Mutating a nanobody against a bacterial DUF309 protein

The target, a bacterial DUF309 domain-containing protein: MTKNKTEEDYLLDGIDLFNSRKFYAAHDSWEYLWTEYPLKDSLFIQGLIQLSVAYFHITNLNLTGSKNLFNKSLPKLKKFPSSHRNINVEEIIILAEKSLNKVIDIDKVNQFDWSLVPQIKLKK

The starting nanobody: QVQLVESGGGLVQAGGSLRLSCAASGYTFGLNVMGWFRQAPGKEREGVAAMDYVIESELYADSVKGRFTISRDKGKNTVYLQMDSLKPEDTATYYCAAREGFTLFGKFDHWGQGTQVTVSS

The two are predicted to dock like this:
């Protein structure tokens, strides 16, 4: 039996990938977590997946897809406390809302402000 | 090693309805986008509808919007195409397809053998 990743490993790997702006890979790691593990907070993980796909769509020149995924992600994340799974969810929501507002206001992807992408930080 | 099997095709009068099913088996991890394509005799194959269950996105051809609905069961192994208000122009062989990723456009790598839908006037 070779090494197996745990539930927490898939979460943390996705965070590292997201923070490195590897949004496709982040969604892969979190999707495996969402699909293969019996999660009590599956909506939270789905919200993270959709958040990563929202940013991926910006890199893939698809502002409409980005808007759609922010609008699906944000309500799911907002159902959870400001600290969940040791993640600062409140900060993610604030920056994701600013990101969505920017995506709404621009016509071309090169106008997006990449400083609006959250860094997912673990609390304590 | 993925197998896609369509069913539910047949002959129906214009204005009628059919429900197509596609069962996926084998190693399906990562094949989150499933869709339906069709090909009428003498025409090129065209996309009809596609969806991704995880990110909750759907896409429809303009010619079928409002009449066709794509859906998936909770096991993610079967995708459906509900076809209402059918027209003779909908007559075609309908194919189920799947691809990796989450974009609803692009090249689909896995295909079923097709099921015939014939809509009589």
């Amino acid at each position: 039996m070779t090494k197996n990743k745990t539930e927490e490993d898939y979460l943390l790997d996705g965070i590292d990938l997201f923070n490195s702006r590897k949004f496709y890979a982040a969604h892969d790691s979190w999707e495996y977590l969402w699909t293969e593990y019996p999660l009590k907070d599956s909506l939270f993980i789905q919200g993270l997946i959709q958040l990563s796909v929202a940013y991926f769509h910006i890199t893939n020149l698809n502002l409409t897809g980005s808007k759609n995924l922010f609008n699906k992600s944000l309500p799911k994340l907002k159902k959870f406390p400001s600290s969940h799974r040791n993640i600062n969810v409140e900060e993610i929501i604030i920056l994701a809302e600013k990101s969505l507002n920017k995506v709404i206001d621009i016509d071309k992807v090169n106008q997006f402000d990449w400083s609006l992408v959250p860094q997912i930080k673990l609390k304590k | 090693q993925v197998q896609l099997v369509e069913s539910g095709g047949g002959l129906v009068q214009a204005g009628g309805s059919l429900r197509l099913s596609c069962a996926a088996s084998g190693y399906t991890f990562g094949l989150n986008v499933m869709g339906w394509f069709r090909q009428a005799p003498g025409k090129e194959r065209e996309g009809v509808a596609a969806m991704d269950y995880v990110i909750e996105s759907e896409l429809y051809a303009d010619s079928v919007k409002g009449r066709f609905t794509i859906s998936r069961d909770k096991g993610k192994n079967t995708v459906y195409l509900q076809m209402d208000s059918l027209k003779p122009e909908d007559t075609a062989t309908y194919y189920c397809a799947a691809r990796e990723g989450f974009t609803l456009f692009g090249k689909f790598d896995h295909w079923g053998q097709g099921t015939q839908v014939t809509v009589s006037s």

The site is mostly helical. It mixes acidic residues (Asp28, Glu31, Glu36), aromatic and aliphatic ones (Tyr32, Trp34, Ile49, Val53, Leu69), glutamines (Gln46, Gln50) and lysines (Lys72, Lys76). Numbering runs sequentially along each chain, without an antibody scheme, and CDR1, CDR2 and CDR3 are the nanobody's binding loops.

Every structure and every effect on binding here is a computed estimate, and none has been measured. Each variant is built on, and compared with, the current lead. At first that is the starting nanobody, which the model cannot place on the target with confidence.

1. Problem: In which direction does mutating the binder's CDR2 glutamate 56 to phenylalanine push predicted binding? Solution: Downward. A negative charge gives way to an aromatic ring, but neither version finds a reliable position on the target, so no contacts explain the drop.

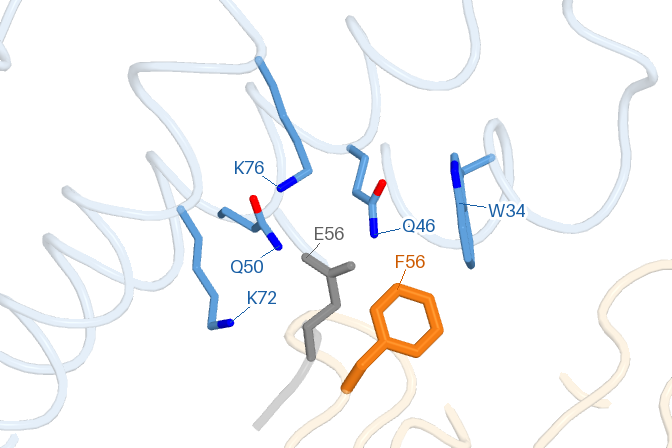
Glutamate 56 to phenylalanine, with the old side chain gray, the new one orange, and target residues Trp34, Gln46, Gln50, Lys72 and Lys76 blue. In every panel, a dashed line is a polar contact in that particular model; the text goes by what most predictions agree on, which may be fewer bonds.

2. Problem: Is the modelled interaction likely to be reinforced by isoleucine 55 to threonine plus serine 57 to glutamine, both in CDR2? Solution: No, it is likely undermined. Position 55 becomes smaller and more polar while 57 grows longer. The placement remains uncertain, and the two effects cannot be separated.

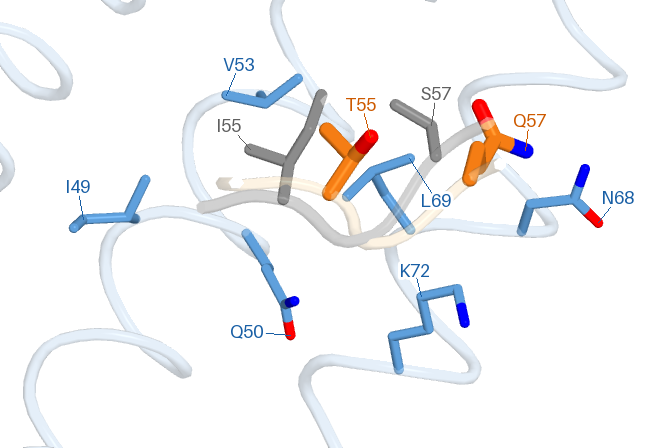
Isoleucine 55 to threonine and serine 57 to glutamine, with target Ile49, Gln50, Val53, Leu69 and Lys72.

3. Problem: In the model, does glutamate 56 to aspartate tighten or loosen the complex? Solution: It loosens it. Aspartate keeps the charge on a side chain one carbon shorter. Reach may therefore matter, though there is still no dependable structure to check.

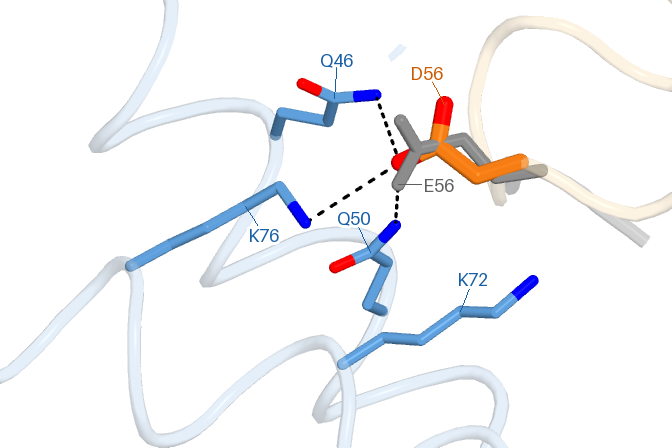
Glutamate 56 to aspartate, with target Gln46, Gln50, Lys72 and Lys76.

4. Problem: Does predicted binding rise after isoleucine 55 to leucine? Solution: Yes, it rises, and the nanobody now settles into a defined position. Leu55 rests against the target's Gln50, Val53 and Leu69, and its backbone hydrogen-bonds to Lys72. Leucine is as large and greasy as isoleucine but branches farther from the backbone, which presumably fits this patch better. This variant becomes the current lead.

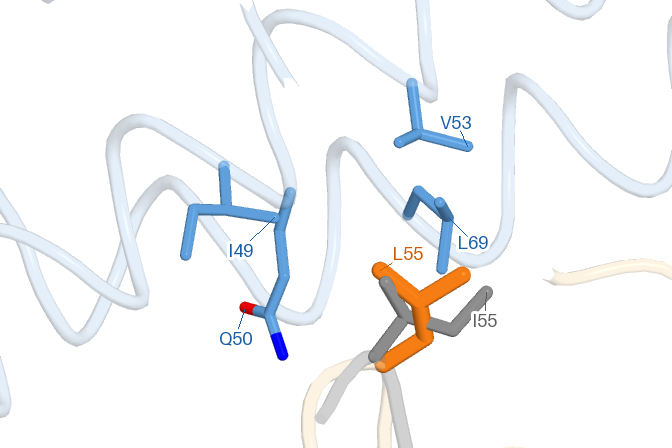
Isoleucine 55 to leucine, with target Ile49, Gln50, Val53 and Leu69.

5. Problem: Which way does glutamate 56 to glutamine move predicted binding? Solution: Sharply downward. In the current lead, Glu56 forms a salt bridge with the target's Lys76, hydrogen-bonds to Gln50, and lies against Lys72, which its backbone also bonds to. Glutamine has nearly the same shape but no charge, and the model can no longer place the binder. Beside these lysines, the negative charge appears crucial.

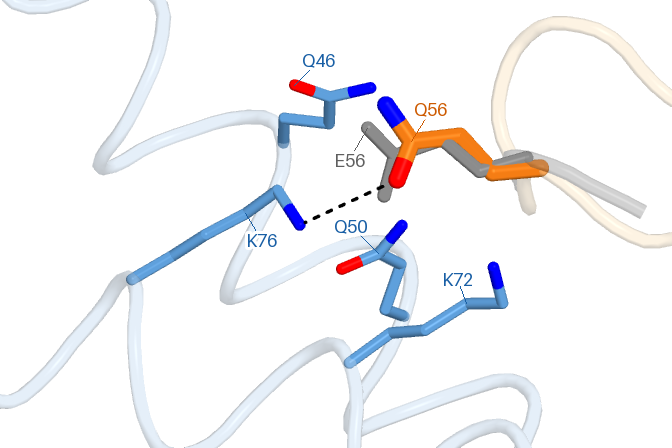
Glutamate 56 to glutamine, with target Gln46, Gln50, Lys72 and Lys76.

6. Problem: Is leucine 55 to alanine likely to strengthen the modelled interaction? Solution: No, it likely weakens it, and the docking becomes uncertain. Alanine's lone methyl group probably cannot cover the surface that leucine occupies on the target's Gln50, Val53 and Leu69.

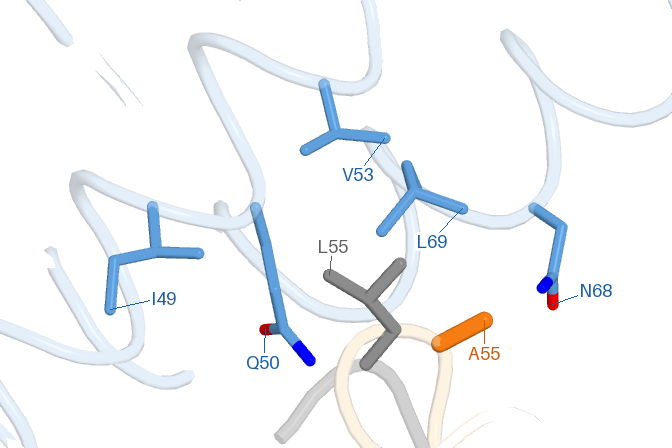
Leucine 55 to alanine, with target Ile49, Gln50, Val53, Asn68 and Leu69.

7. Problem: Does phenylalanine 29 to aspartate, in CDR1, tighten or loosen the computed complex? Solution: It loosens it. The binder's Phe29 leans on the target's Tyr32, whereas the aspartate variant has no clear placement. The mutation removes a ring and brings negative charge to an already acidic region, and either could be responsible.

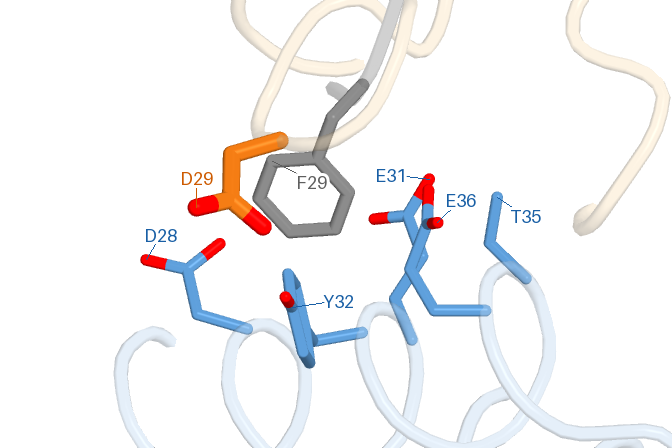
Phenylalanine 29 to aspartate, with target Asp28, Glu31, Tyr32, Thr35 and Glu36.

8. Problem: Determine whether predicted binding rises after leucine 55 to tyrosine. Solution: No, it falls steeply, and the defined binding position disappears. Tyrosine's rigid, hydroxyl-tipped ring may be too bulky for the space by the target's Val53 and Leu69. With alanine and isoleucine also trailing leucine, this spot seems to select for both size and shape.

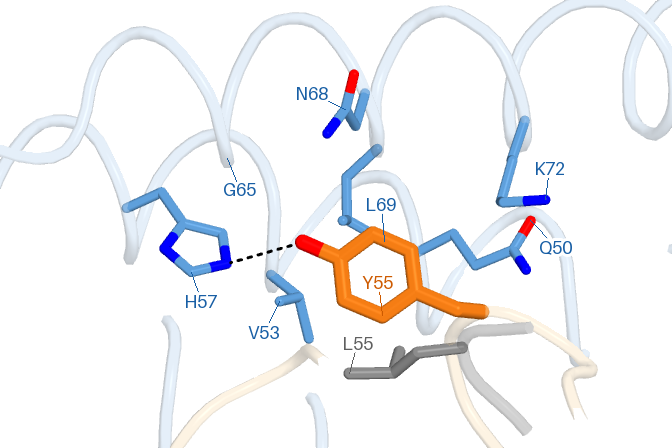
Leucine 55 to tyrosine, with target Gln50, Val53, His57, Leu69 and Lys72.

9. Problem: In which direction do leucine 55 to isoleucine and, in CDR3, phenylalanine 102 to glutamine push predicted binding? Solution: Far downward, leaving no trustworthy arrangement. The binder's Phe102 sits against the target's Tyr24, His27, Val53, Phe56 and His57, a ring-rich surface that may suit polar glutamine poorly. However, the variant also undoes the helpful leucine, so glutamine's share of the loss is unknown.

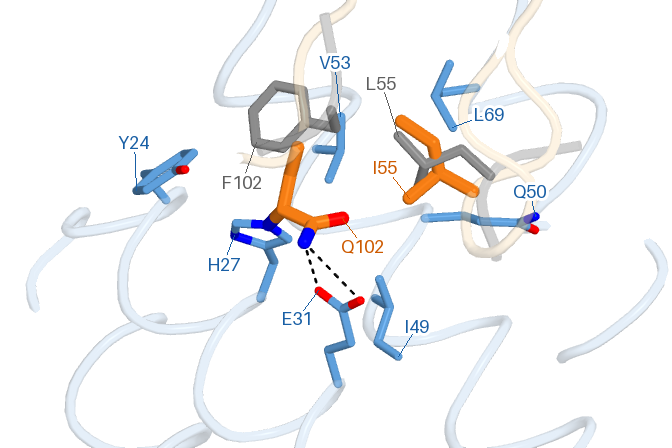
Phenylalanine 102 to glutamine and leucine 55 to isoleucine, with target Tyr24, His27, Gln50, Val53 and Leu69.

10. Problem: Are asparagine 32 to lysine, in CDR1, and glutamate 56 to histidine likely to reinforce the modelled interaction? Solution: No, they likely undermine it severely, and the binder's position becomes unclear. Asn32 had been hydrogen-bonding to the target's Glu31. Lysine could in principle pair with that acid, but histidine removes the negative charge facing Lys76, which may be enough to account for the result.

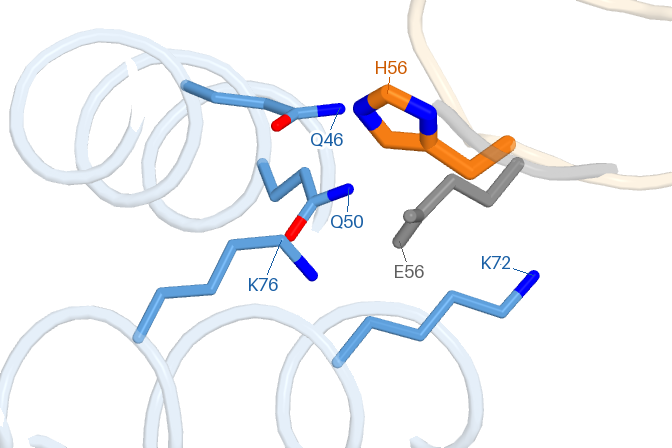
Glutamate 56 to histidine, laid onto the earlier design's pose, with target Gln46, Gln50, Lys72 and Lys76.

11. Problem: In the model, do phenylalanine 29 to methionine and glutamate 56 to arginine tighten or loosen the complex? Solution: They loosen it greatly, and no convincing docking remains. Arginine brings positive charge toward the target's Lys72 and Lys76, where repulsion is plausible. Whether methionine could replace the ring against Tyr32 is left open.

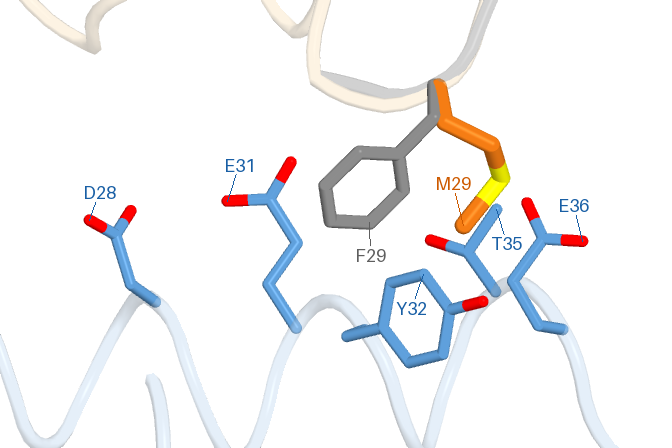
Phenylalanine 29 to methionine, laid onto the earlier design's pose, with target Asp28, Glu31, Tyr32, Thr35 and Glu36.

12. Problem: Is binding predicted to rise after phenylalanine 29 to valine and glutamate 56 to proline? Solution: No, it falls a long way, with the placement again unresolved. Proline cannot form a salt bridge with the target's Lys76, and it constrains a backbone that had bonded to Lys72. Valine offers Tyr32 less surface. Either mutation could contribute.

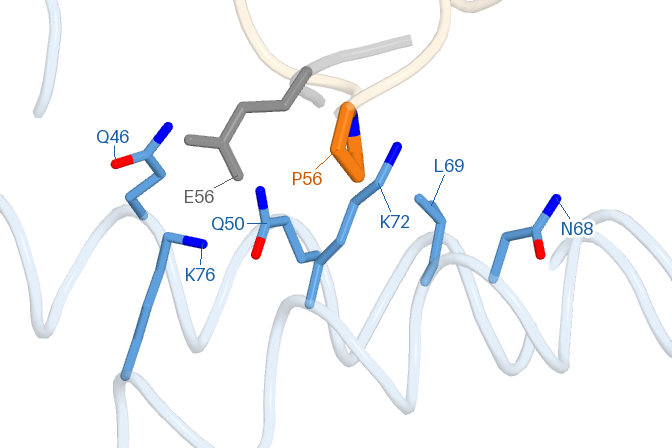
Glutamate 56 to proline, laid onto the earlier design's pose, with target Gln46, Gln50, Lys72 and Lys76.

13. Problem: Where do valine 54 to tyrosine and leucine 55 to tyrosine, neighbors in CDR2, send predicted binding? Solution: Steeply downward. In the current lead, Val54 nestles against the target's Trp34 and Ile49 while its backbone hydrogen-bonds to Gln46 and Gln50. The variant has no reliable fit, perhaps because the rings crowd this close approach. Tyr55 alone causes a large drop, so little can be concluded about Tyr54.

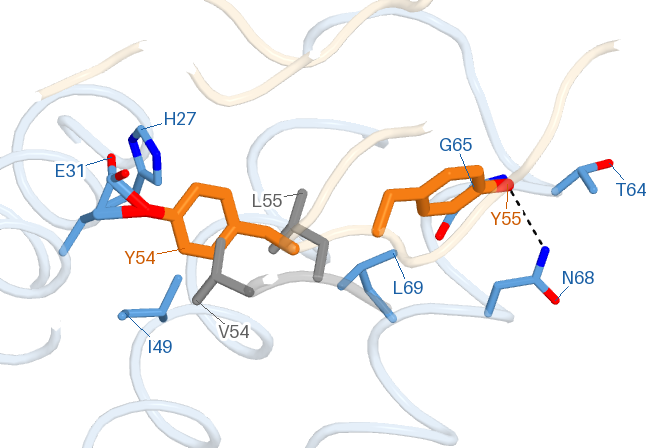
Valine 54 and leucine 55 to tyrosine, with target His27, Glu31, Ile49, Asn68 and Leu69.

14. Problem: Is the modelled interaction likely to be reinforced by threonine 28 to asparagine and glycine 30 to arginine, both in CDR1? Solution: Yes, it is likely reinforced. Gly30 only grazes the target's Glu31, whereas Arg30 forms a salt bridge with Asp28. The binder's Val54 also gains contact with Glu31, and its framework Lys74 with Trp34. Position 28 makes no consistent contact before or after, so arginine is the likelier contributor, though it is not tested alone. Both mutations pass into the current lead.

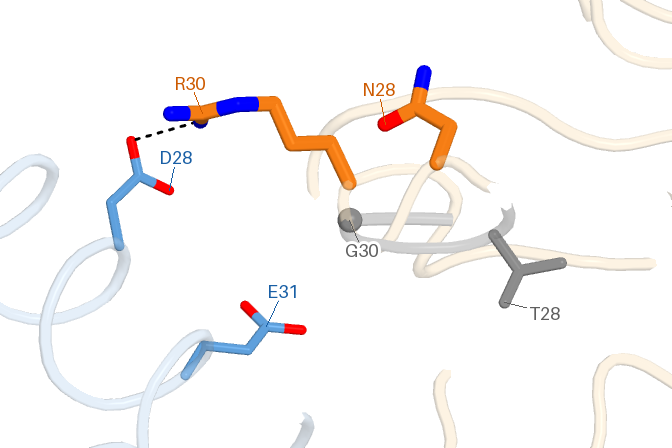
Glycine 30 to arginine and threonine 28 to asparagine, with target Asp28 and Glu31.

15. Problem: Do phenylalanine 29 to isoleucine and phenylalanine 102 to isoleucine tighten or loosen the computed complex? Solution: Neither; it is about the same. Ile29 loses the contact with the target's Tyr32, which the binder's Arg30 picks up. Ile102 still meets Tyr24, His27, Val53 and Phe56 but not His57, and the binder's Asn32 loses its hydrogen bond to Glu31. Nonpolar side chains without rings seem tolerable here, but the current lead stays as it is.

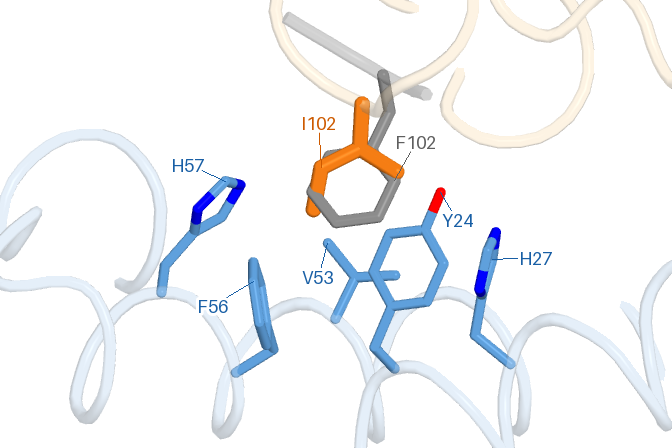
Phenylalanine 102 to isoleucine, with target Tyr24, His27, Val53, Phe56 and His57.

16. Problem: Determine whether predicted binding rises after valine 54 to isoleucine and, in CDR3, glycine 101 to methionine. Solution: Yes, it rises greatly. Ile54 keeps valine's contacts with the target's Glu31, Trp34 and Ile49, and the backbone bonds to Gln46 and Gln50. Where Gly101 merely brushes Tyr24, Met101 lies against Glu31 and Tyr32. The whole binder shifts: Asn28 hydrogen-bonds to the target's Glu36, and Phe29 leaves Tyr32 for Glu36, adding a backbone-to-backbone bond with Thr35. Arg30 gives up its salt bridge to Asp28, and Leu55 parts from Leu69. Added nonpolar surface and the reseated CDR1 plausibly outweigh these losses, though neither mutation can be credited alone. Both are kept.

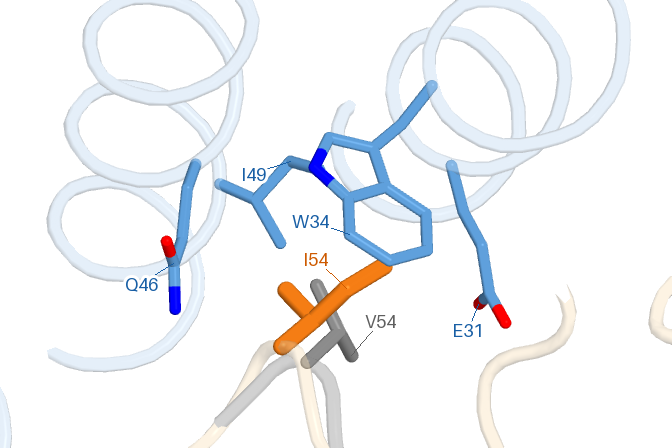
Valine 54 to isoleucine, with target Glu31, Trp34, Gln46 and Ile49.

The best design overall is variant 16, carrying Asn28, Arg30, Ile54, Leu55 and Met101. It is predicted to bind far better than the start, with moderate confidence in its interface.

Its sequence: QVQLVESGGGLVQAGGSLRLSCAASGYNFRLNVMGWFRQAPGKEREGVAAMDYILESELYADSVKGRFTISRDKGKNTVYLQMDSLKPEDTATYYCAAREMFTLFGKFDHWGQGTQVTVSS

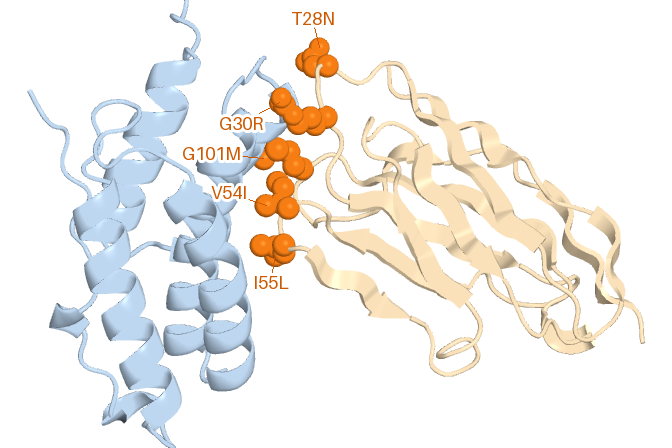
The final complex, with the target pale blue, the binder pale orange, and side chains that differ from the start as orange spheres.

What does this target want from a binder? The predictions point most clearly to CDR2. They favor glutamate at 56, facing the target's Gln50, Lys72 and Lys76, and leucine at 55, against Val53. At 54 they favor a branched aliphatic side chain by Trp34 and Ile49, with the backbone at 53 and 54 close enough to hydrogen-bond to the target's glutamines.

The evidence for the other loops comes mostly from paired mutations. In CDR1, the best model has Asn28 bonding to the target's Glu36, Asn32 to Glu31, and Phe29 lying along Glu36, Tyr37 and Pro38. Arg30 rests on Trp34 and hydrogen-bonds to the backbone of Trp34, Tyr37 and Leu39. In CDR3, nonpolar Met101 and Phe102 cover the target's Tyr32.

The predictions argue against shortening, neutralizing or reversing the acid at 56, against alanine, isoleucine or tyrosine at 55, and against aspartate at 29.